# Redesigning a minibinder against an LpdD-like protein

The target is an LpdD-like chaperone-like domain-containing protein from Anaerotruncus.

Target sequence: MCEQFFQVEKQGIVLSARVIPMGEDLCVAVWGGDRPHIGCAAVGVPRESLCGGGGKSATISTLNLTGHKDDAVANLVADRLASARGRPAAVVCGVHIDGITREQIACVCELAKALAEQILQGMAELHH

Starting binder sequence: GEEKEYIIEAYDPKEDEEYTLILTESYVNSLSPDITVTKQKSDNLSISVTKPETEEEKYLEVEITNKYDGKEEKKKLIINV

Predicted structure:
């Protein structure tokens, strides 16, 4: 079976992901923009609420190699996947857009959230 | 279940397989307007879904892309939601 591939686009900005299941855990590569690279790695590890509420959360460990915009995407994706699935998720990310504007940064964040949701939906469909 | 589902069927001519993508009503309602979501189903088959921002009837624009013999072929369809 081929690796899972997901892609989201808005206003000419494209974020792509490849997902490799490692048992029930996820290994995810995320890239986008003009120059794909590795700028950040983040690992989300699920944890239970200390107050006994029904909320799901994850502890995120982040390794930055280059830009800070990569860590925002990596952290968003790792946090959402680990929190929702109750399993570790490792995310390696490189997103670079030359001369990125504030509006484009907001778009990238919106796309990162959408990408995480698509991965969740896609992995739920394969869990049979 | 009780939730409405939208079914997209696609054929992968290289693998000679049919592929079914099921979108629930909840999933469609959660889509951000004008974000195109592409799902890669095989090395040769992808399905792109966009819910355009509209003031009137809601619909999905769907594009099925097949890569075959070095060519890209696209099929477009509309799903009313």
């Amino acid at each position: 079976m081929c690796e899972q591939f997901f892609q989201v686009e808005k206003q000419g900005i494209v974020l792509s992901a490849r997902v490799i299941p490692m048992g029930e855990d996820l290994c995810v590569a995320v890239w986008g923009g003009d120059r794909p690279h590795i700028g950040c790695a983040a690992v989300g590890v699920p944890r239970e609420s200390l107050c006994g509420g029904g909320g799901k959360s994850a502890t995120i460990s982040t390794l930055n190699l280059t830009g800070h915009k990569d860590d925002a995407v990596a952290n968003l994706v790792a946090d959402r996947l680990a929190s929702a699935r109750g399993r570790p998720a490792a995310v390696v990310c490189g997103v670079h857009i030359d001369g990125i504007t504030r509006e484009q940064i907001a778009c990238v964040c919106e796309l990162a959230k959408a990408l995480a949701e698509q991965i969740l939906q896609g992995m739920a469909e394969l869990h049979h | 279940g009780e939730e409405k589902e939208y079914i997209i069927e696609a054929y992968d001519p290289k693998e000679d397989e049919e592929y079914t993508l099921i979108l629930t009503e909840s999933y469609v309602n959660s889509l951000s307007p004008d974000i195109t979501v592409t799902k890669q189903k095989s090395d040769n088959l992808s399905i792109s879904v966009t819910k355009p921002e509209t003031e009137e009837e809601k619909y999905l624009e769907v594009e099925i892309t097949n890569k075959y013999d070095g060519k890209e072929e696209k099929k477009k369809l509309i799903i009313n939601v």

All structures and changes in binding described here came from computation, and none was measured.

## The binder's loop and third strand

Round 1 made the substitution Ile35Asn in the starting binder. This loop isoleucine rested against the target's Val8, Lys10, Glu110, Leu111 and Ala114, between a strand and a helix. The modelled interaction got much weaker, and the starting design remained the parent. The variant could not be placed reliably on the target. Asparagine is close to isoleucine in size, but its polar amide was probably a poor match for the nonpolar surface around target Val8, Leu111 and Ala114.

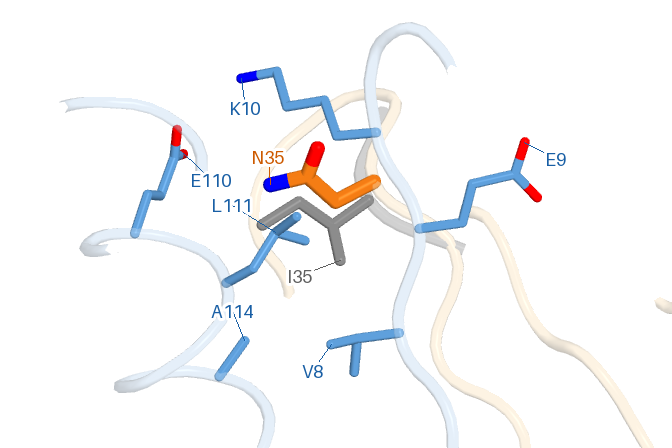
Ile35Asn overlaid on the parent's pose, with the old side chain in gray, the new one in orange, and target Val8, Glu9, Lys10, Glu110, Leu111 and Ala114 in blue. These views use one predicted model apiece and draw its polar contacts as dashes; a bond that most other predictions lack is treated as absent in the text.

Round 2 tested Lys41Leu on the third strand, where the lysine had no consistent contact with the target. The change was predicted to strengthen binding, and the variant became the parent. Leu41 only grazed target Glu125, but the binder repositioned. On its second strand, Glu18 and Thr20 formed backbone hydrogen bonds with target His128 and Leu126, while Tyr19 met target His127. The benefit may have been indirect, with leucine favoring an arrangement that paired this strand with the target's C-terminal segment.

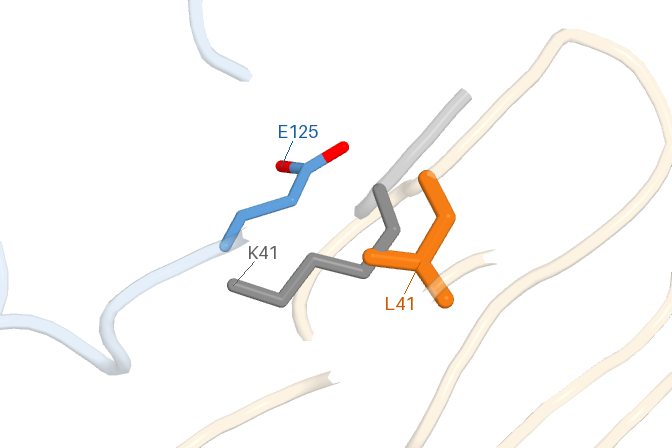
Lys41Leu shown with target Glu125.

## The second strand and the helix

Round 3 combined Glu18Leu and Ile22Val on the second strand. Glu18 made a backbone hydrogen bond to target His128, while Ile22 made one to target Ala124 and lay against target Leu126. Predicted binding was essentially unchanged, so the parent stayed. Val22 kept both interactions, suggesting that a smaller β-branched residue could do the same job. Leu18 lost its bond and Tyr19 left target His127, perhaps offset by new packing between Thr20 and target Leu126.

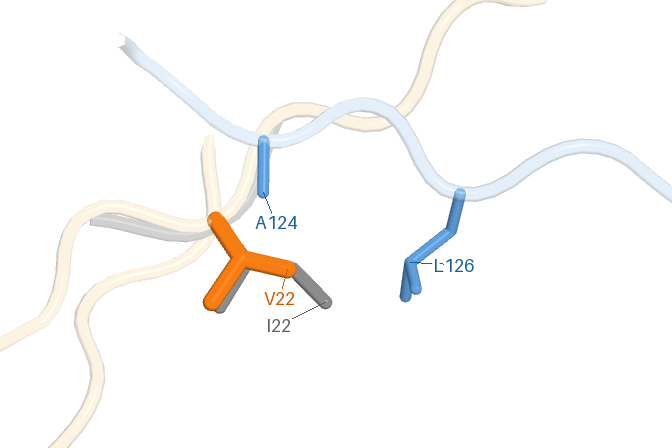
Ile22Val shown with target Ala124 and Leu126.

In round 4, Leu21Met and Leu23Tyr replaced leucines that both leaned on target Met123, with Leu21 also reaching target Glu125. The pair was predicted to destabilize the complex severely and was dropped. Met21 only brushed target Glu125, Tyr23 found no lasting contact, and the binder moved, losing the second-strand contacts gained in round 2. A more flexible chain and a bulkier ring may have fitted poorly around the target methionine, though their effects could not be separated.

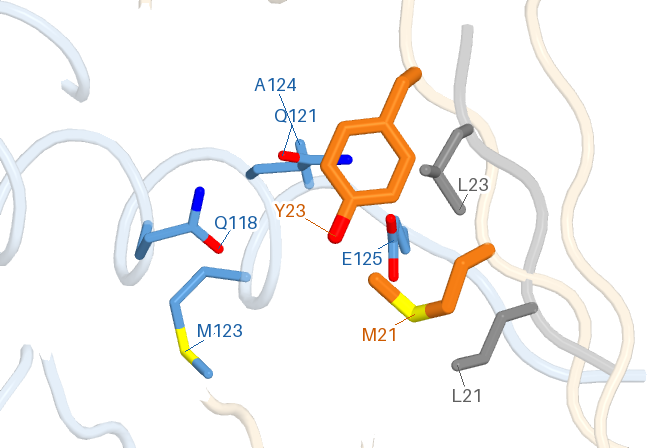
Leu21Met and Leu23Tyr shown with target Gln118, Gln121, Met123, Ala124 and Glu125.

Round 5 paired Ser26Ala in the helix with Asp34Thr in the loop. The serine lightly touched target Gln121, and the aspartate did the same with target Glu9 and Lys10. The predicted effect was negative, and neither was kept. Ala26 lost its contact, Thr34 stayed marginal, and the binder shifted, again shedding the contacts from round 2. Such faint local interactions did not explain the wider movement.

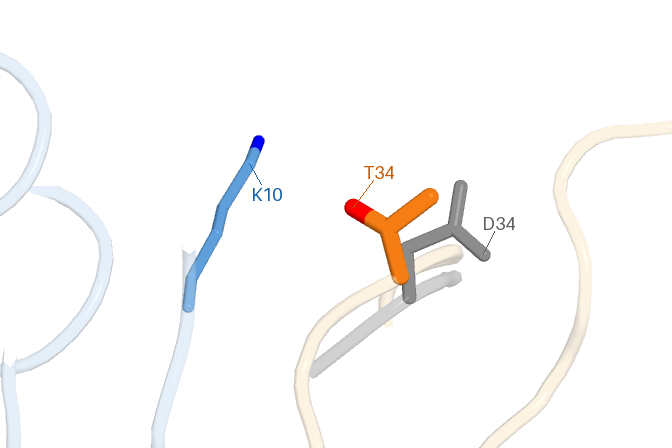
Asp34Thr shown with target Lys10.

Round 6 introduced Tyr19Gln and Ile22Leu. Tyr19 lay against target His127, and Ile22 had its backbone bond to target Ala124 and its contact with target Leu126. This variant was predicted to bind worse and was set aside. Both positions disengaged as the binder moved, and the backbone bonds from Glu18 and Thr20 disappeared. Isoleucine and valine favor extended strands more than leucine does, which could explain the contrast with round 3, but losing the aromatic ring at 19 may have mattered as much.

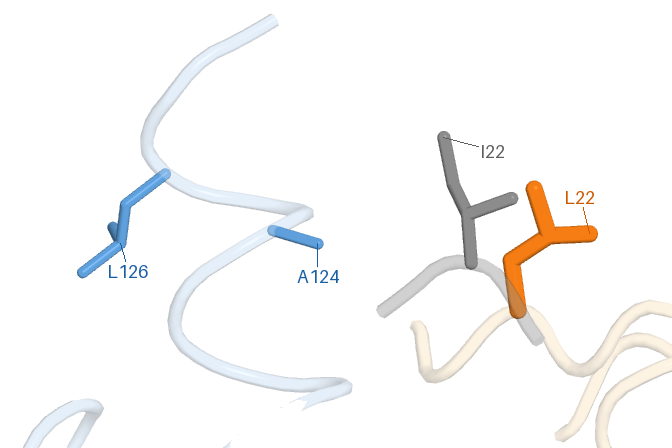
Ile22Leu shown with target Ala124 and Leu126.

Glu17Gln and Tyr27Arg came together in round 7. Glu17 skimmed target His127, while Tyr27, in the helix, hydrogen-bonded to target Gln118 and covered that residue along with target Gln121, Gly122 and Met123. The modelled interaction got weaker, leaving the parent in place. Gln17 made no regular contact. Arg27 formed a salt bridge with target Glu125 and a hydrogen bond to target Gln121, but covered less of the surface, and binder Val49 lost touch with target Met123. Exposed polar bonds compete with water and may not have repaid the lost packing.

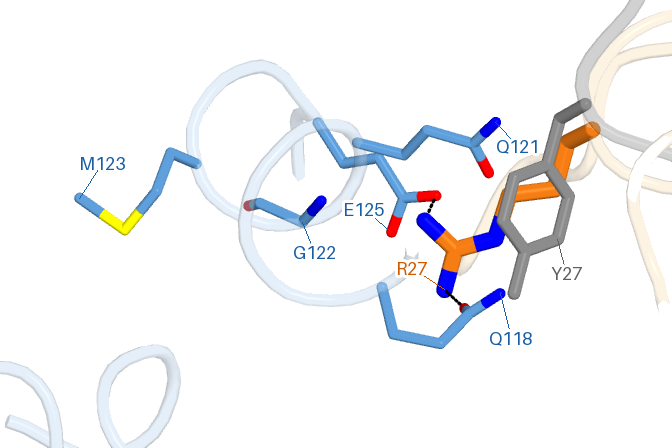
Tyr27Arg shown with target Gln118, Gln121, Gly122, Met123 and Glu125.

## The strand edges and the helix contact

Round 8 tested Glu18Phe with Gln40Lys. Glu18 was backbone-bonded to target His128, and Gln40 to target Phe5, whose side it also touched. The predicted effect was neutral, and the parent was retained. All these interactions survived, although Lys40 came near the like-charged target Arg18. Backbone bonds need no particular side chain, which probably accounted for the tolerance.

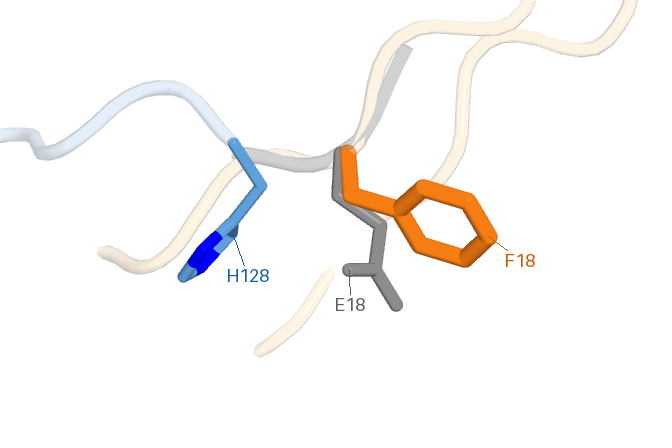
Glu18Phe shown with target His128.

Round 9 altered the third strand with Thr38Glu and Leu41Glu. Thr38 shared a backbone hydrogen bond with target Gln7, and Leu41 sat just within reach of target Glu125. The substitutions were predicted to weaken binding sharply and were discarded. No dependable bound arrangement emerged. Glutamate at 41 could have repelled target Glu125, and replacing the strand-favoring threonine could have loosened the backbone pairing; either might have been responsible.

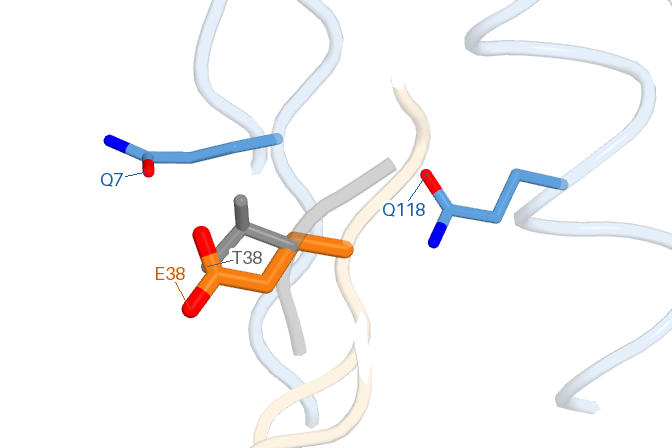
Thr38Glu shown with target Gln7 and Gln118.

In round 10, the substitutions were Tyr27Phe and Lys39Trp. Tyr27 had its hydrogen bond to target Gln118 and its broad packing nearby. Lys39, on the third strand, touched target Phe6 and Met123, hydrogen-bonded to the latter's backbone and formed a salt bridge with target Glu125. The modelled interaction got stronger, making this variant the parent.

Phe27 gave up the hydrogen bond and rested on target Glu117, Gln118 and Gln121. Trp39 packed against target Phe6, Gln118 and Met123 and hydrogen-bonded to the backbone of target Gly122. The second strand also changed partners: Glu18 now bonded to target His127, Glu17 met target Leu126, and Tyr19 met target Ala124. Tryptophan's large ring and hydrogen-bonding NH plausibly suited this partly nonpolar site, though Phe27 may have contributed too.

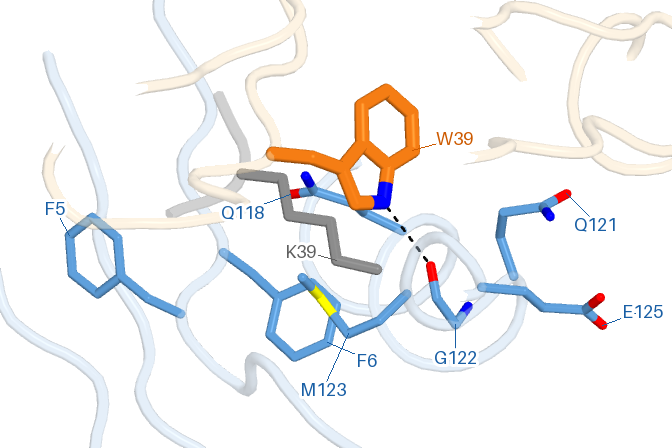
Lys39Trp shown with target Phe5, Phe6, Gln118, Gln121, Gly122, Met123 and Glu125.

Round 11 combined Glu18Phe with Leu41Phe. In the new parent, Glu18 was backbone-bonded to target His127, and Leu41 nestled against target Ala124. The variant was predicted to bind far worse and went no further. Neither phenylalanine held a contact, and Glu17 and Tyr19 came away from target Leu126. The ring may have been too bulky at 41. Phe18 had been tolerated in round 8, but with a different strand pairing, so it could not be ruled out as a cause.

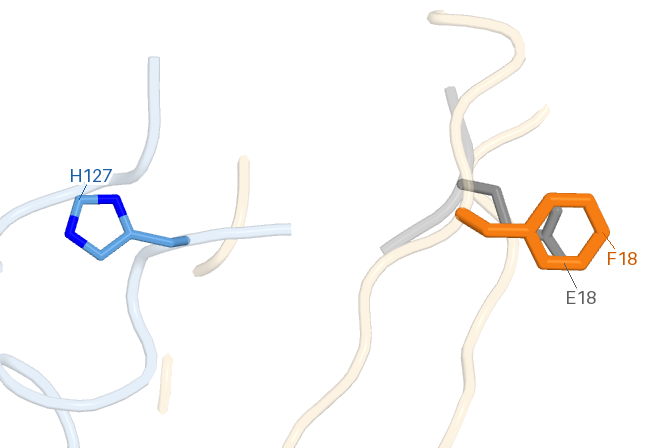
Glu18Phe shown with target His127.

Round 12 brought Phe27Trp and Thr36Asn. Phe27 lay across target Glu117, Gln118 and Gln121, and Thr36 made a third-strand backbone bond to target Glu9. Together they were predicted to stabilize the complex, and both passed into the next parent. Trp27 contacted target Glu117 and Gln121, and Asn36 kept the backbone bond. Elsewhere, Ile35 regained contact with target Val8 and Gln40 restored its backbone bond to target Phe5. The loop and third strand may thus have seated better, although neither substitution could be credited alone.

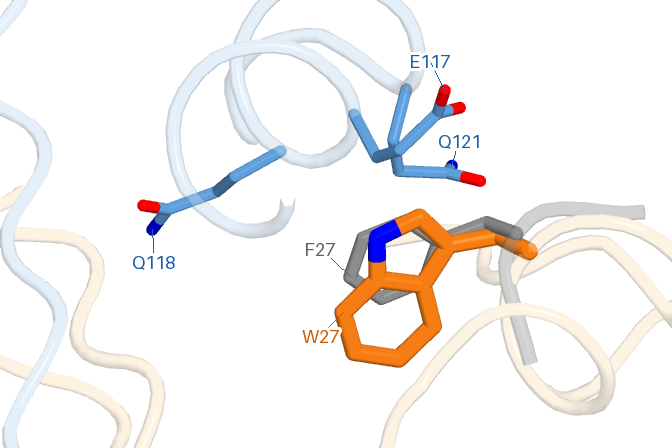
Phe27Trp shown with target Glu117, Gln118 and Gln121.

## Around the target's C-terminal segment

Round 13 made a single substitution, Leu21Val, at a second-strand residue that touched target Ala124. The predicted effect was strongly negative, so leucine stayed. Val21 still reached the alanine, but Leu23 lost target Gln121, Trp39 lost target Met123, and Leu41 lost target Ala124. Leucine's length and shape probably supported a cluster of neighboring contacts that the shorter valine could not.

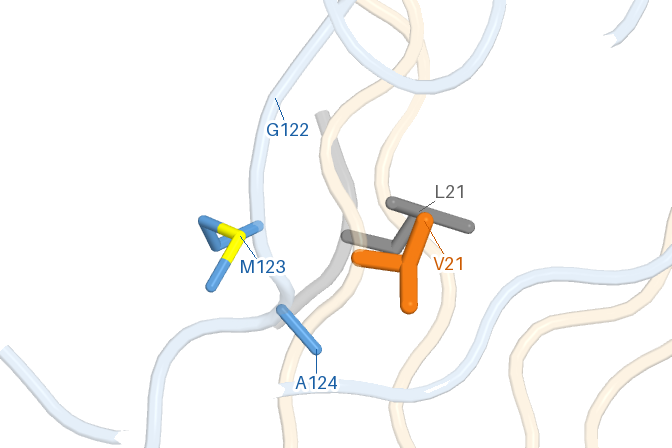
Leu21Val shown with target Gly122, Met123 and Ala124.

Round 14 joined the reversion Asn36Thr to Leu77Glu. Asn36 was backbone-bonded to target Glu9, while Leu77, on the sixth strand, had no persistent target contact. Binding was predicted to weaken greatly, and the parent stood. Thr36 preserved the bond and Glu77 stayed clear of the target, yet the second strand slipped, with Thr20 pairing to target His127 instead of Glu125. Since threonine had served at 36 in earlier parents, a charge at 77 disturbing the binder's own fold was one possible, unconfirmed explanation.

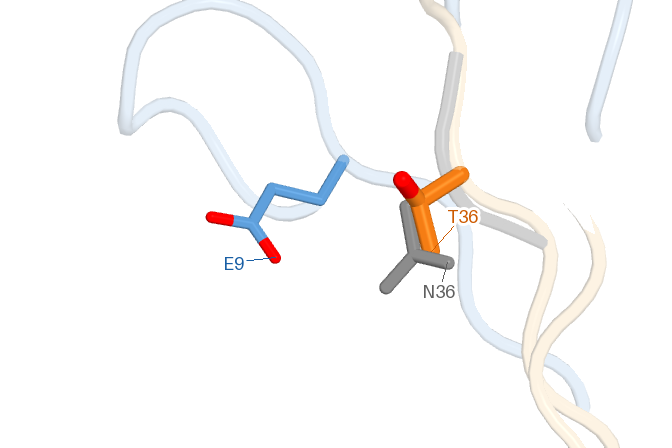
Asn36Thr shown with target Glu9.

Glu18Pro and Trp27Phe made up round 15. Glu18 supplied the backbone bond to target His127, and Trp27 lay on target Glu117 and Gln121. The modelled interaction became far weaker, and both were rejected. Phe27 resumed its earlier contacts, but Pro18 only grazed target His128, and Thr20 lost its backbone bond to target Glu125. Proline lacks a backbone NH and disrupts strands, making it the likelier cause, though the smaller ring at 27 may have added to the loss.

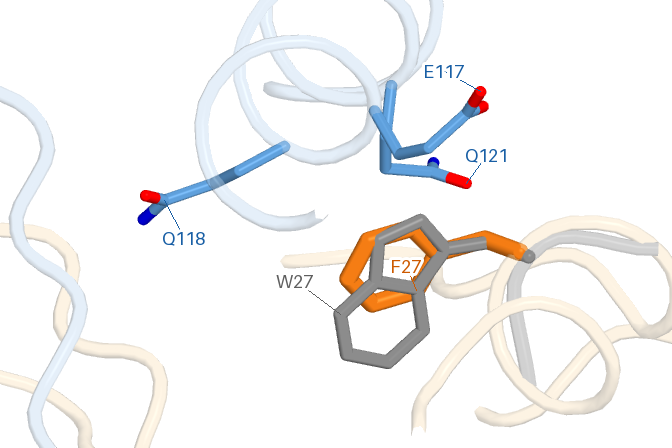
Trp27Phe shown with target Glu117, Gln118 and Gln121.

Round 16 tested Glu18Ile alone, at the residue backbone-bonded to target His127. It was predicted to weaken binding and was not carried forward. Ile18 kept the bond and no other contact changed, so the contacts left this result unexplained.

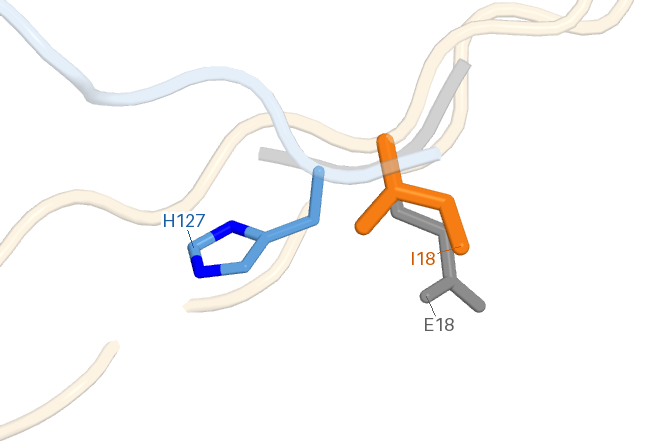
Glu18Ile shown with target His127.

In round 17, Glu17Phe replaced a glutamate that rested on target Leu126. The complex was predicted to be much less stable, and the parent was kept. Phe17 touched both target Leu126 and His128, but Trp39 lost target Met123 and Leu41 lost target Ala124. The ring may have drawn the target's C-terminal segment away from more valuable packing.

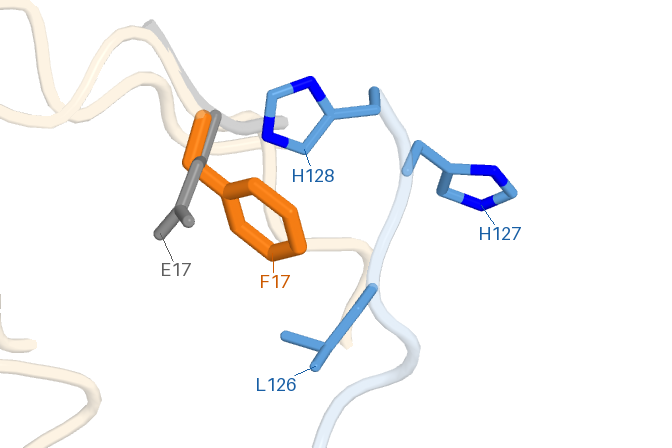
Glu17Phe shown with target Leu126, His127 and His128.

Round 18 examined Leu41Asn, at the leucine lying against target Ala124. The predicted effect was large and negative, so Leu41 remained. Asn41 made no sustained contact, and Leu23 and Thr24 lost their interactions with target Gln121. A small polar residue probably could not provide the nonpolar support that held this region together.

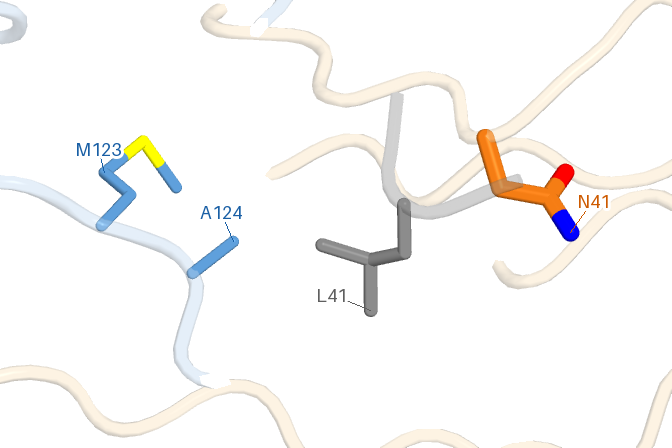
Leu41Asn shown with target Met123 and Ala124.

## What this target wants from a binder

The best design overall came from round 12 and carried Tyr27Trp, Thr36Asn, Lys39Trp and Lys41Leu. It was predicted to bind far better than the starting design, with a confidently modelled interface.

Final binder sequence: GEEKEYIIEAYDPKEDEEYTLILTESWVNSLSPDINVTWQLSDNLSISVTKPETEEEKYLEVEITNKYDGKEEKKKLIINV

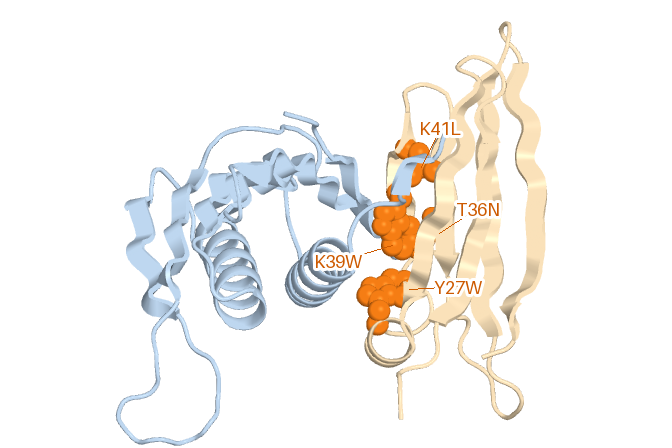
The final complex, with the target in pale blue, the binder in pale orange and the side chains that differ from the start as orange spheres.

The predictions favored a binder that paired backbones with two target segments. Binder residues 36, 38 and 40 bonded to target Glu9, Gln7 and Phe5, while residues 18 and 20 bonded to target His127 and Glu125.

Around these strands, the predictions favored well-fitted nonpolar side chains: isoleucine at 35 against target Val8, Leu111 and Ala114, and leucines at 21 and 41 against target Ala124. Single substitutions supported each of these choices. Tryptophan at 39 beside target Phe6 and Met123, tryptophan at 27 over the target helix, and asparagine at 36 were favored only as members of pairs. Glutamate fared better than phenylalanine at 17 and better than isoleucine at 18.

The models argued against asparagine at 35 or 41 and against shortening Leu21. Less certainly, because other substitutions accompanied them, they disfavored proline at 18, arginine at 27, and glutamate or phenylalanine at 41. A new salt bridge or an extra contact did not ensure better predicted binding when the surrounding packing was lost.